Designing a nanobody against an Anoxybacillus KinA pathway inhibitor

The target is the Anoxybacillus inhibitor of the KinA sporulation pathway, a predicted exonuclease.

Target sequence, possibly a single domain: MVQLTNAQFEMVQQYAALLDTIEEGFEYIEESFMNYERTQGDEILADIFEAFSRINQTNVQLSHLFAEEQEIVKHLQLFAGVLEEAFKLDGKLDDANFKQQVIQQQLSPAFQAWKLSIQQALKKYMEQ

Starting nanobody, numbered sequentially rather than by an antibody scheme: EVQLVESGGGLVQAGGSLRLSCVASGISIEFLVMAWYRQPPGNERDWVATIALGLRLYADSVKGRFTVSRDNAKNTLYLQMNSLEPEDTATYYCWDKTNKIWGQGTLVTVSS

Backbone model:
Amino acid sequence: MVQLTNAQFEMVQQYAALLDTIEEGFEYIEESFMNYERTQGDEILADIFEAFSRINQTNVQLSHLFAEEQEIVKHLQLFAGVLEEAFKLDGKLDDANFKQQVIQQQLSPAFQAWKLSIQQALKKYMEQ
Amino acid sequence: EVQLVESGGGLVQAGGSLRLSCVASGISIEFLVMAWYRQPPGNERDWVATIALGLRLYADSVKGRFTVSRDNAKNTLYLQMNSLEPEDTATYYCWDKTNKIWGQGTLVTVSS
Repeated sequence: MVQLTNAQFEMVQQYAALLDTIEEGFEYIEESFMNYERTQGDEILADIFEAFSRINQTNVQLSHLFAEEQEIVKHLQLFAGVLEEAFKLDGKLDDANFKQQVIQQQLSPAFQAWKLSIQQALKKYMEQ
Repeated sequence: EVQLVESGGGLVQAGGSLRLSCVASGISIEFLVMAWYRQPPGNERDWVATIALGLRLYADSVKGRFTVSRDNAKNTLYLQMNSLEPEDTATYYCWDKTNKIWGQGTLVTVSS
């Protein structure tokens, strides 16, 4: 079991809280497809993609920190699957029906599944 | 230890603007998930806005009028409040969602 410094414990807590907030962002976006008064969906999606870049950077740091924790490293690497779903939207954000279909059917579910798996793998380090 | 200190509250006429600040000490805010809540007199705390990196989420009641932001160099979270209405009257709290730490609150009163 890796012994975390206070700073490393904070990094894990920050990472988990960020993932929860991104999920809340996807919930807003999905509700915006049914509620035209929620007009921030496109801005939130762009912010989520920027946060994905930061998750990727943090995953590298966590992979070094948890290098001896094979299950954690495995789940950190699986974020690539979420990025593959996000890339389907590259250059296609003006196609409203395609955007809605990808977000609802592929991207949001993939993120949620990955988030649950990595948070479960990190659970013992978040309860400290 | 981590502390959050809000400031910038006060009395303002309806239609006016205020900017609230929340200065953090004991931790860098850059990667924290932080939020603003408000508690109107005699009511429960209501969520106002959340910021995580550049991701910003707002309650429907404040959308388009309030902006959450932060300045990492000053370790400060901001809430810019425009077009204030009497129903915005409340004590506003800074919340560190990551570490589950509240600030002390700052009172905003919007008069008609």

All structures and outcomes here are computed predictions about the binding interface, not measurements.

1. Problem: The starting design is the first reference. Its L55, in CDR2, rests against target T21, I22 and D47. What does L55H do? Solution: Predicted affinity is far lower, and the reference stays. The model finds no reliable placement for the variant. A flat, polar ring is probably a poor substitute for leucine beside the hydrophobic I22.

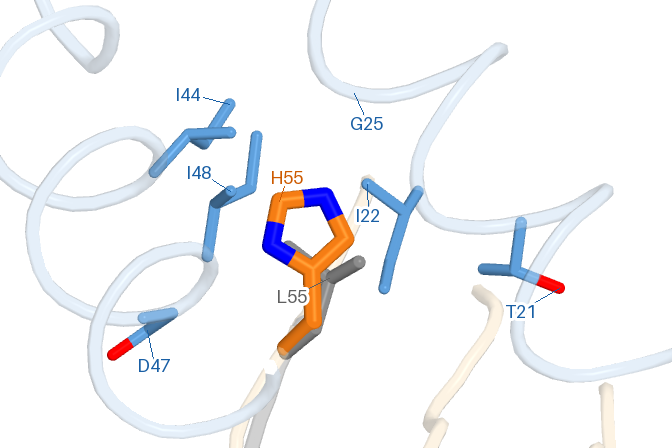
L55H overlaid on the reference pose near target T21, I22 and D47, with the old side chain gray, the new one orange and target residues blue. In every panel, a dashed line is a polar contact in that particular model; only those that persist from model to model count as bonds in the text.

2. Problem: Binder L32, in CDR1, lies against target Q14. How does L32N fare? Solution: The modelled interface improves greatly, and this variant becomes the reference. N32 forms a hydrogen bond with Q14. The likely reason is that one amide can pair with another, whereas leucine offers the glutamine only nonpolar contact.

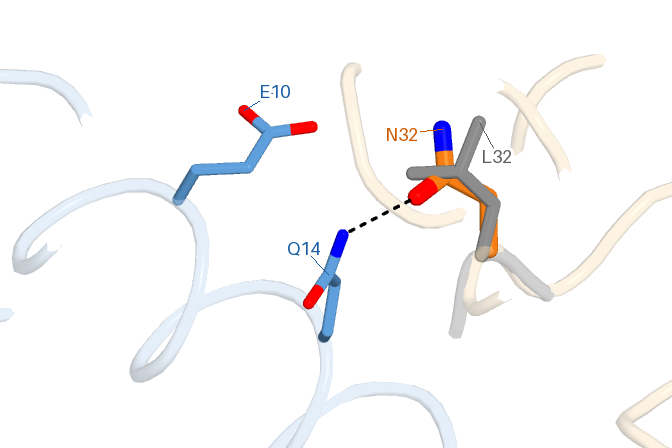
L32N beside target E10 and Q14.

3. Problem: Binder V33, in CDR1, contacts target A17 and T21. What follows from V33S? Solution: Predicted affinity is about the same, so valine stays. S33 still touches A17 and hydrogen-bonds to its backbone and to T21, while binder K97 also gains a hydrogen bond to T21. These bonds may merely repay the cost of losing nonpolar surface and taking a hydroxyl out of water.

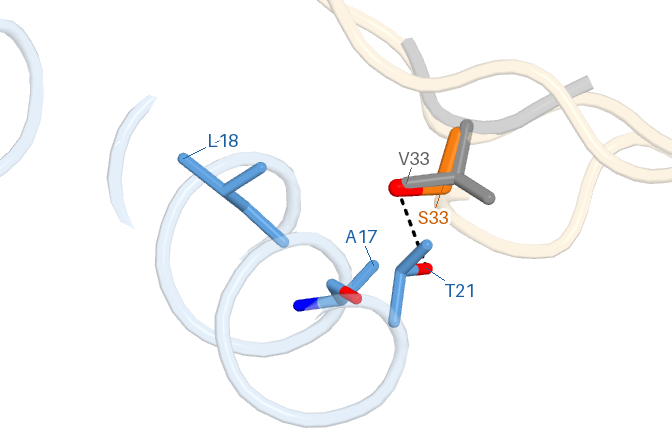
V33S with target A17, L18 and T21.

4. Problem: Binder R56, in CDR2, grazes target I44 and D47, while K100, in CDR3, has no lasting target contact. What happens with R56I and K100F together? Solution: The calculation strongly disfavors the pair, and neither is kept. I56 grazes the same residues and F100 finds no steady partner, so the contacts do not explain the drop. Losing two positive charges near an acidic target may matter.

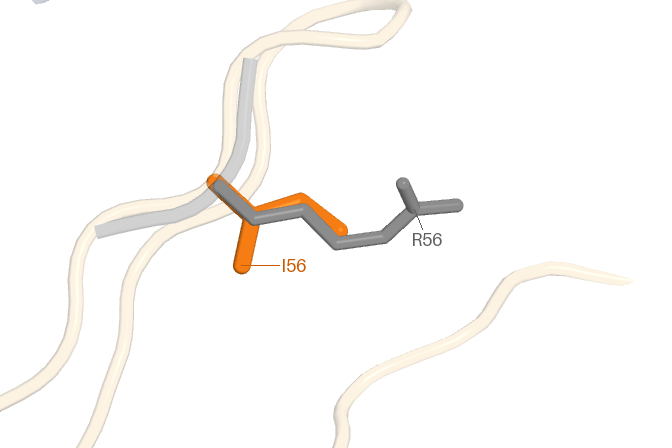
R56I, with no target residue close enough to draw.

5. Problem: Binder A52, in CDR2, sits against target T21. What is the effect of A52S? Solution: By the model, the variant is much less likely to bind, and alanine stays. No dependable pose emerges. Serine adds only a hydroxyl, which suggests a snug site with little room for a polar group.

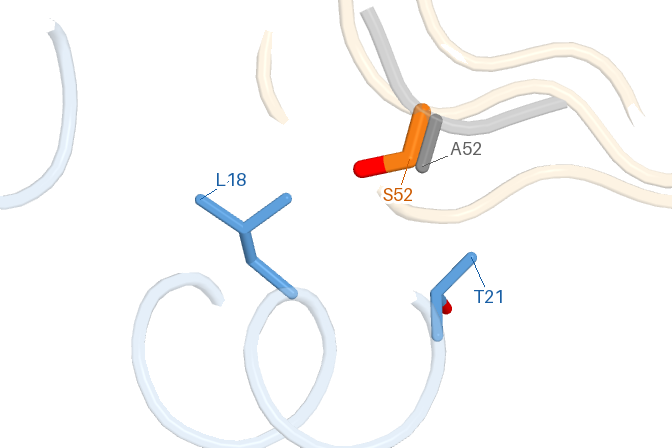
A52S beside target L18 and T21.

6. Problem: Binder T98, in CDR3, leans on target Q13 and Q14. How does T98Y compare? Solution: The modelled interface deteriorates sharply, leaving the reference unchanged. The variant cannot be placed with confidence. Tyrosine's ring may be too bulky for a spot where the short threonine already meets the target helix.

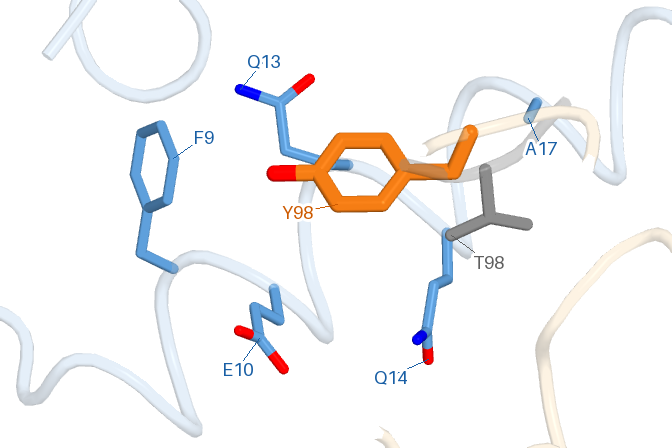
T98Y near target E10, Q13, Q14 and A17.

7. Problem: Binder F31, in CDR1, lies against target Q14 and R54. What does F31D bring? Solution: Predicted affinity is lower, so phenylalanine remains. D31 forms a salt bridge with R54 but loses the Q14 contact. The ion pair is apparently worth less than the nonpolar surface it replaces, perhaps because water competes well for both charges.

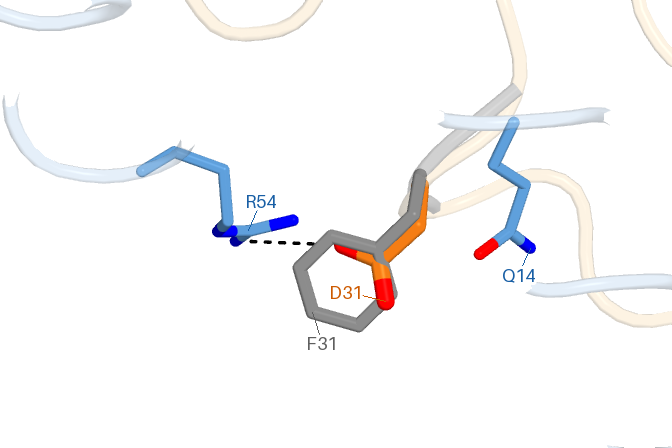
F31D with target Q14 and R54.

8. Problem: Binder S28, in CDR1, has no persistent target contact, and N99, in CDR3, hydrogen-bonds to target E10. What comes of S28D with N99T? Solution: The calculation rates the variant about level with the reference, and neither replacement is adopted. Neither D28 nor T99 engages the target steadily. The bond to E10 therefore looks dispensable, unless the two changes offset each other.

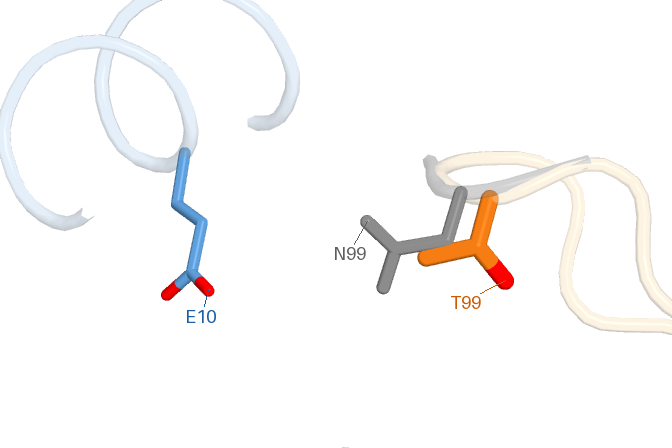
N99T near target E10.

9. Problem: Binder F31 again starts against target Q14 and R54. What about F31E, which reaches further than aspartate? Solution: The variant is disfavored by the calculation and set aside. E31 both touches Q14 and forms a salt bridge with R54. Since preserving the Q14 contact does not rescue an acid, the position probably prefers a hydrophobic side chain.

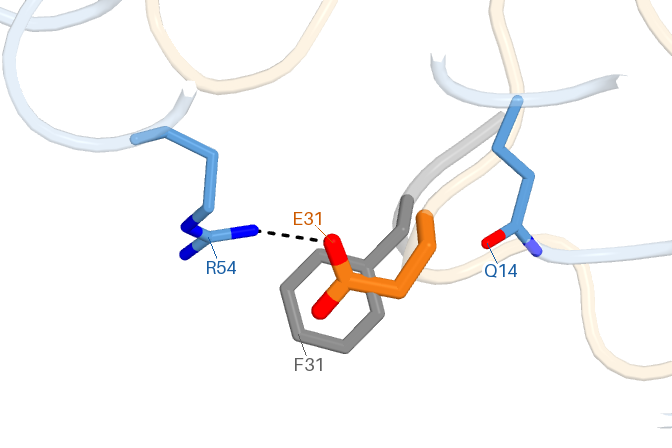
F31E with target Q14 and R54.

10. Problem: Binder T50, in CDR2, only brushes target T21. What does T50Q do? Solution: Predicted affinity falls steeply, and threonine is retained. The model settles on no trustworthy pose. The longer glutamine may crowd the interface or disturb the strand supporting CDR2, though the faint original contact offers little explanation.

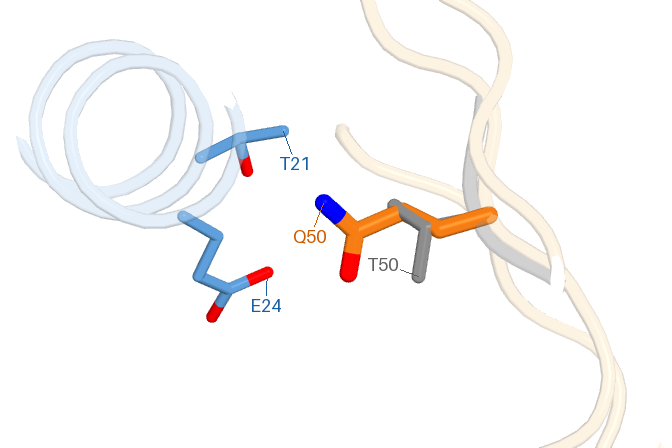
T50Q overlaid on the reference pose near target T21 and E24.

11. Problem: Binder N32 hydrogen-bonds to target Q14, and binder N99 to target E10. How do N32H and N99H fare together? Solution: The model makes this variant far less likely to bind, and both asparagines stay. Its placement is uncertain. Position 32 is a plausible culprit, given its sensitivity in variant 2 and the apparent tolerance of N99T, but neither histidine is tested alone.

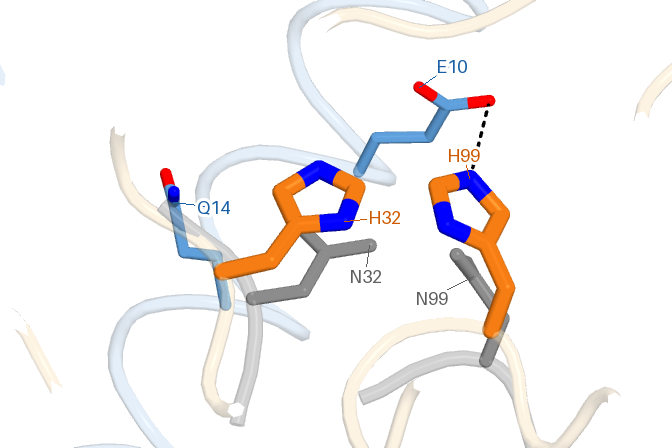
N32H and N99H beside target E10 and Q14.

12. Problem: Binder V33 meets target A17 and T21, while binder R56 skims target I44 and D47. What results from V33I with R56N? Solution: The modelled interface deteriorates badly, so the reference holds. No convincing complex is predicted. Isoleucine might overfill a site that accepts valine or serine. However, this variant also loses R56, as variant 4 does, and either replacement could be responsible.

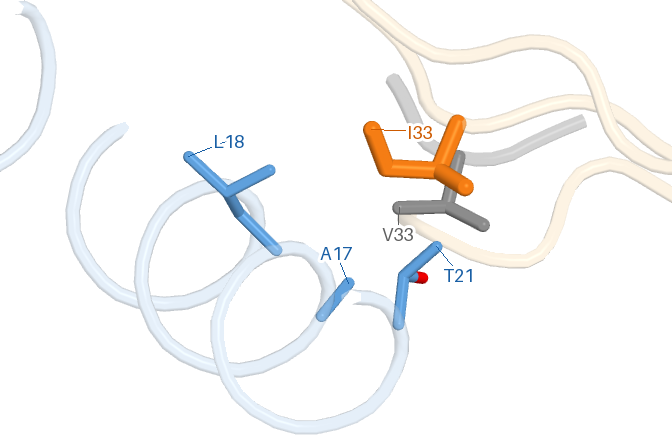
V33I with target A17, L18 and T21.

13. Problem: The ring of binder F31 contacts target Q14 and R54. What does F31L change? Solution: Predicted affinity is essentially unchanged, and F31 is kept. L31 retains the contact with Q14 but not with R54. Taken with the two acids, this suggests that nonpolar character matters more here than an aromatic ring or contact with R54.

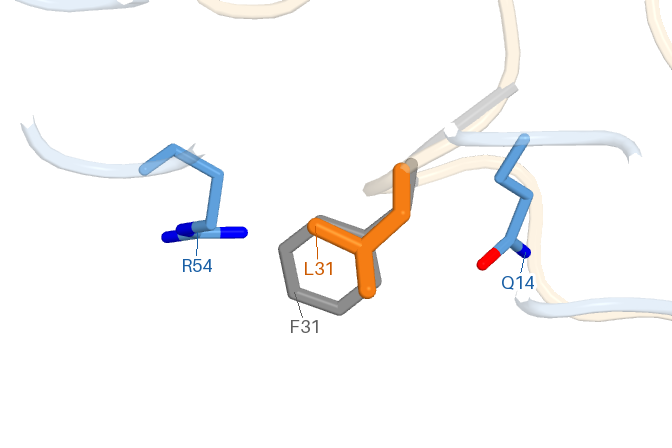
F31L with target Q14 and R54.

14. Problem: In the current reference, binder L55 nestles among target T21, I22, I44 and D47. How does L55R perform? Solution: It is heavily disfavored by the calculation, and leucine stays. The model gives no reliable binding arrangement. Although arginine could in principle pair with D47, this result and L55H suggest that the isoleucine-lined site resists polar or charged groups.

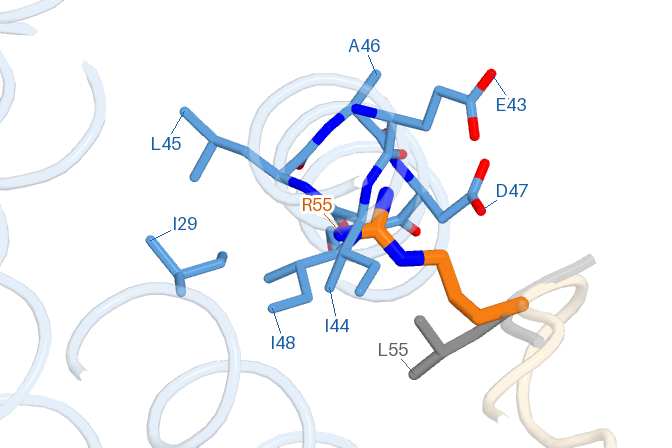
L55R overlaid on the reference pose near target I44, D47 and I48.

15. Problem: Binder G54, in CDR2, makes only glancing contact with target D47. What is the effect of G54K? Solution: Predicted affinity is higher, and the variant becomes the reference, carrying N32 and K54. The lysine lies along target E50 and forms a salt bridge with it. The gain probably comes from adding a complementary charge where there is no side-chain packing to sacrifice.

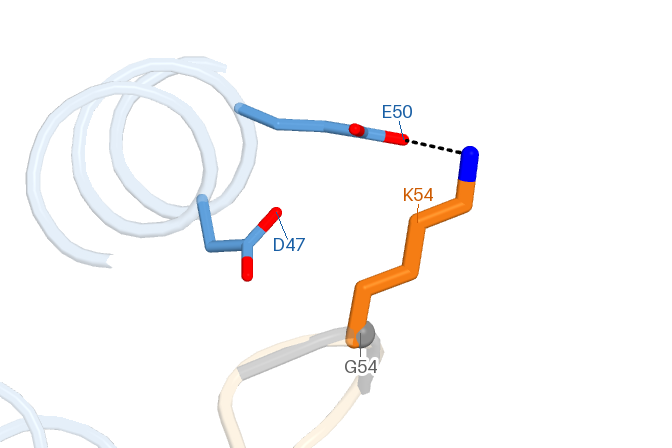
G54K beside target D47 and E50.

16. Problem: Binder T50 lightly touches target T21, and binder L55 contacts target T21, I22, I44 and D47. What happens with T50Q plus L55M? Solution: This variant is much less likely to bind, by the model, and is dropped. Q50 hydrogen-bonds to target E24, while M55 trades I44 for I48 and keeps the other contacts. These contacts do not account for the loss. T50Q is damaging alone in variant 10 and may be so here, leaving methionine's own effect unknown.

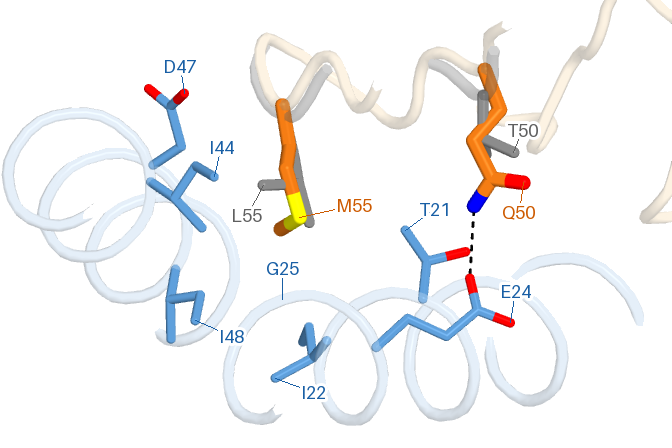
L55M and T50Q among target T21, I22, E24, I44, D47 and I48.

17. Problem: Binder F31 now rests on target R54, and binder T98 on target Q13 and Q14. What do F31E and T98Q do together? Solution: Predicted affinity is much lower, and the reference is unchanged. E31 touches Q14 and pairs with R54, while Q98 keeps its neighbors and also reaches target A17. F31E is already unfavorable on an earlier reference. The larger drop hints that position 98 dislikes extra bulk, as with tyrosine, but T98Q is not isolated.

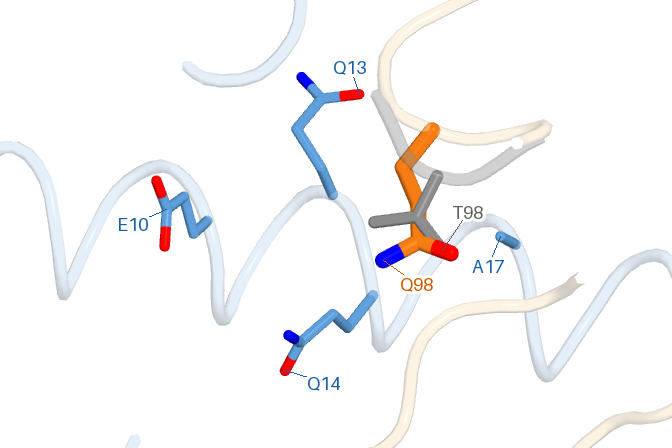
T98Q near target E10, Q13, Q14 and A17.

18. Problem: Binder Y58, in CDR2, just reaches target Q40, and K97, in CDR3, forms a salt bridge with target E24. How do Y58Q and K97R fare together? Solution: The modelled interface improves, and both replacements enter the reference. Q58 remains in marginal contact with Q40, whereas R97 forms salt bridges with both D20 and E24. Arginine's broad charged group plausibly spans these acids, one helical turn apart, although the gain can be credited only to the pair of replacements.

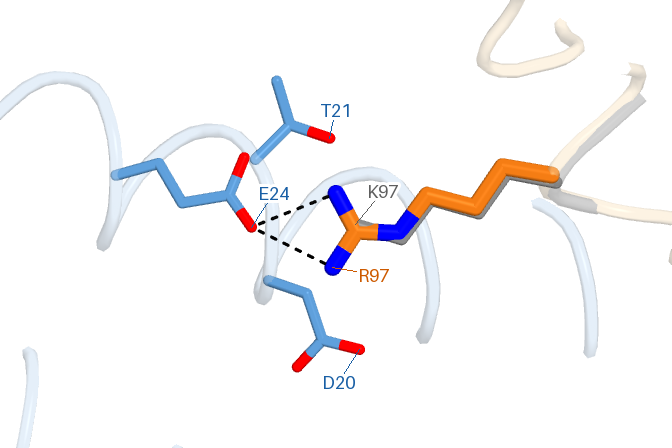
K97R with target D20, T21 and E24.

The best design overall is variant 18, which carries L32N, G54K, Y58Q and K97R. Its pose is confidently modelled, and its predicted affinity is far higher than that of the start.

Final sequence: EVQLVESGGGLVQAGGSLRLSCVASGISIEFNVMAWYRQPPGNERDWVATIALKLRLQADSVKGRFTVSRDNAKNTLYLQMNSLEPEDTATYYCWDRTNKIWGQGTLVTVSS

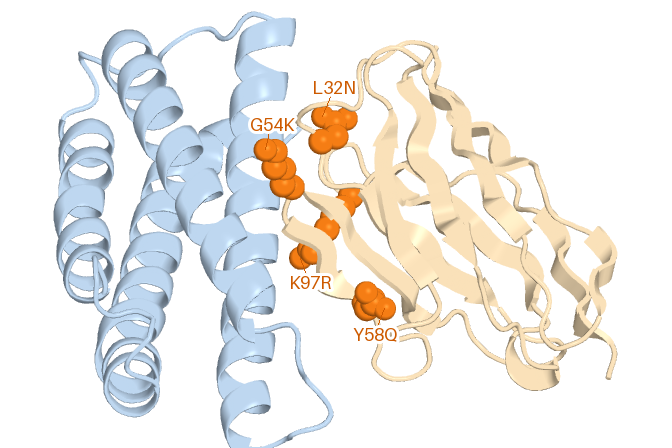
The final complex, with the target pale blue, the binder pale orange and side chains that differ from the start shown as orange spheres.

For this target, the predictions favor a closely fitted nonpolar center. Binder L55 lies among target T21, I22, I44, D47 and I48, and the small binder A52 meets target T21. Binder V33 covers target A17 and T21, where serine is also tolerated. Binder L53, against target L18, A51 and R54, and binder L57, against target E24, G25 and I44, extend this surface, though neither is varied.

Around that center, the predictions favor matched polar partners: asparagine at binder 32 for target Q14, lysine at binder 54 for target E50, and arginine at binder 97 for target D20 and E24, the last supported only together with Q58. The untested framework residues D60 and K63 add a salt bridge to target R38 and a hydrogen bond to the backbone of target E37. Binder position 31 does best with phenylalanine or leucine, and positions 50 and 98 with the compact threonine.

The calculations argue against histidine or arginine at binder 55, serine at 52, glutamine at 50, tyrosine at 98 and acids at 31. Replacing R56 also looks risky, although that evidence comes only from paired replacements. Overall, the predictions favor new polar contacts that preserve the existing fit, since an added hydrogen bond or salt bridge does not by itself ensure a gain.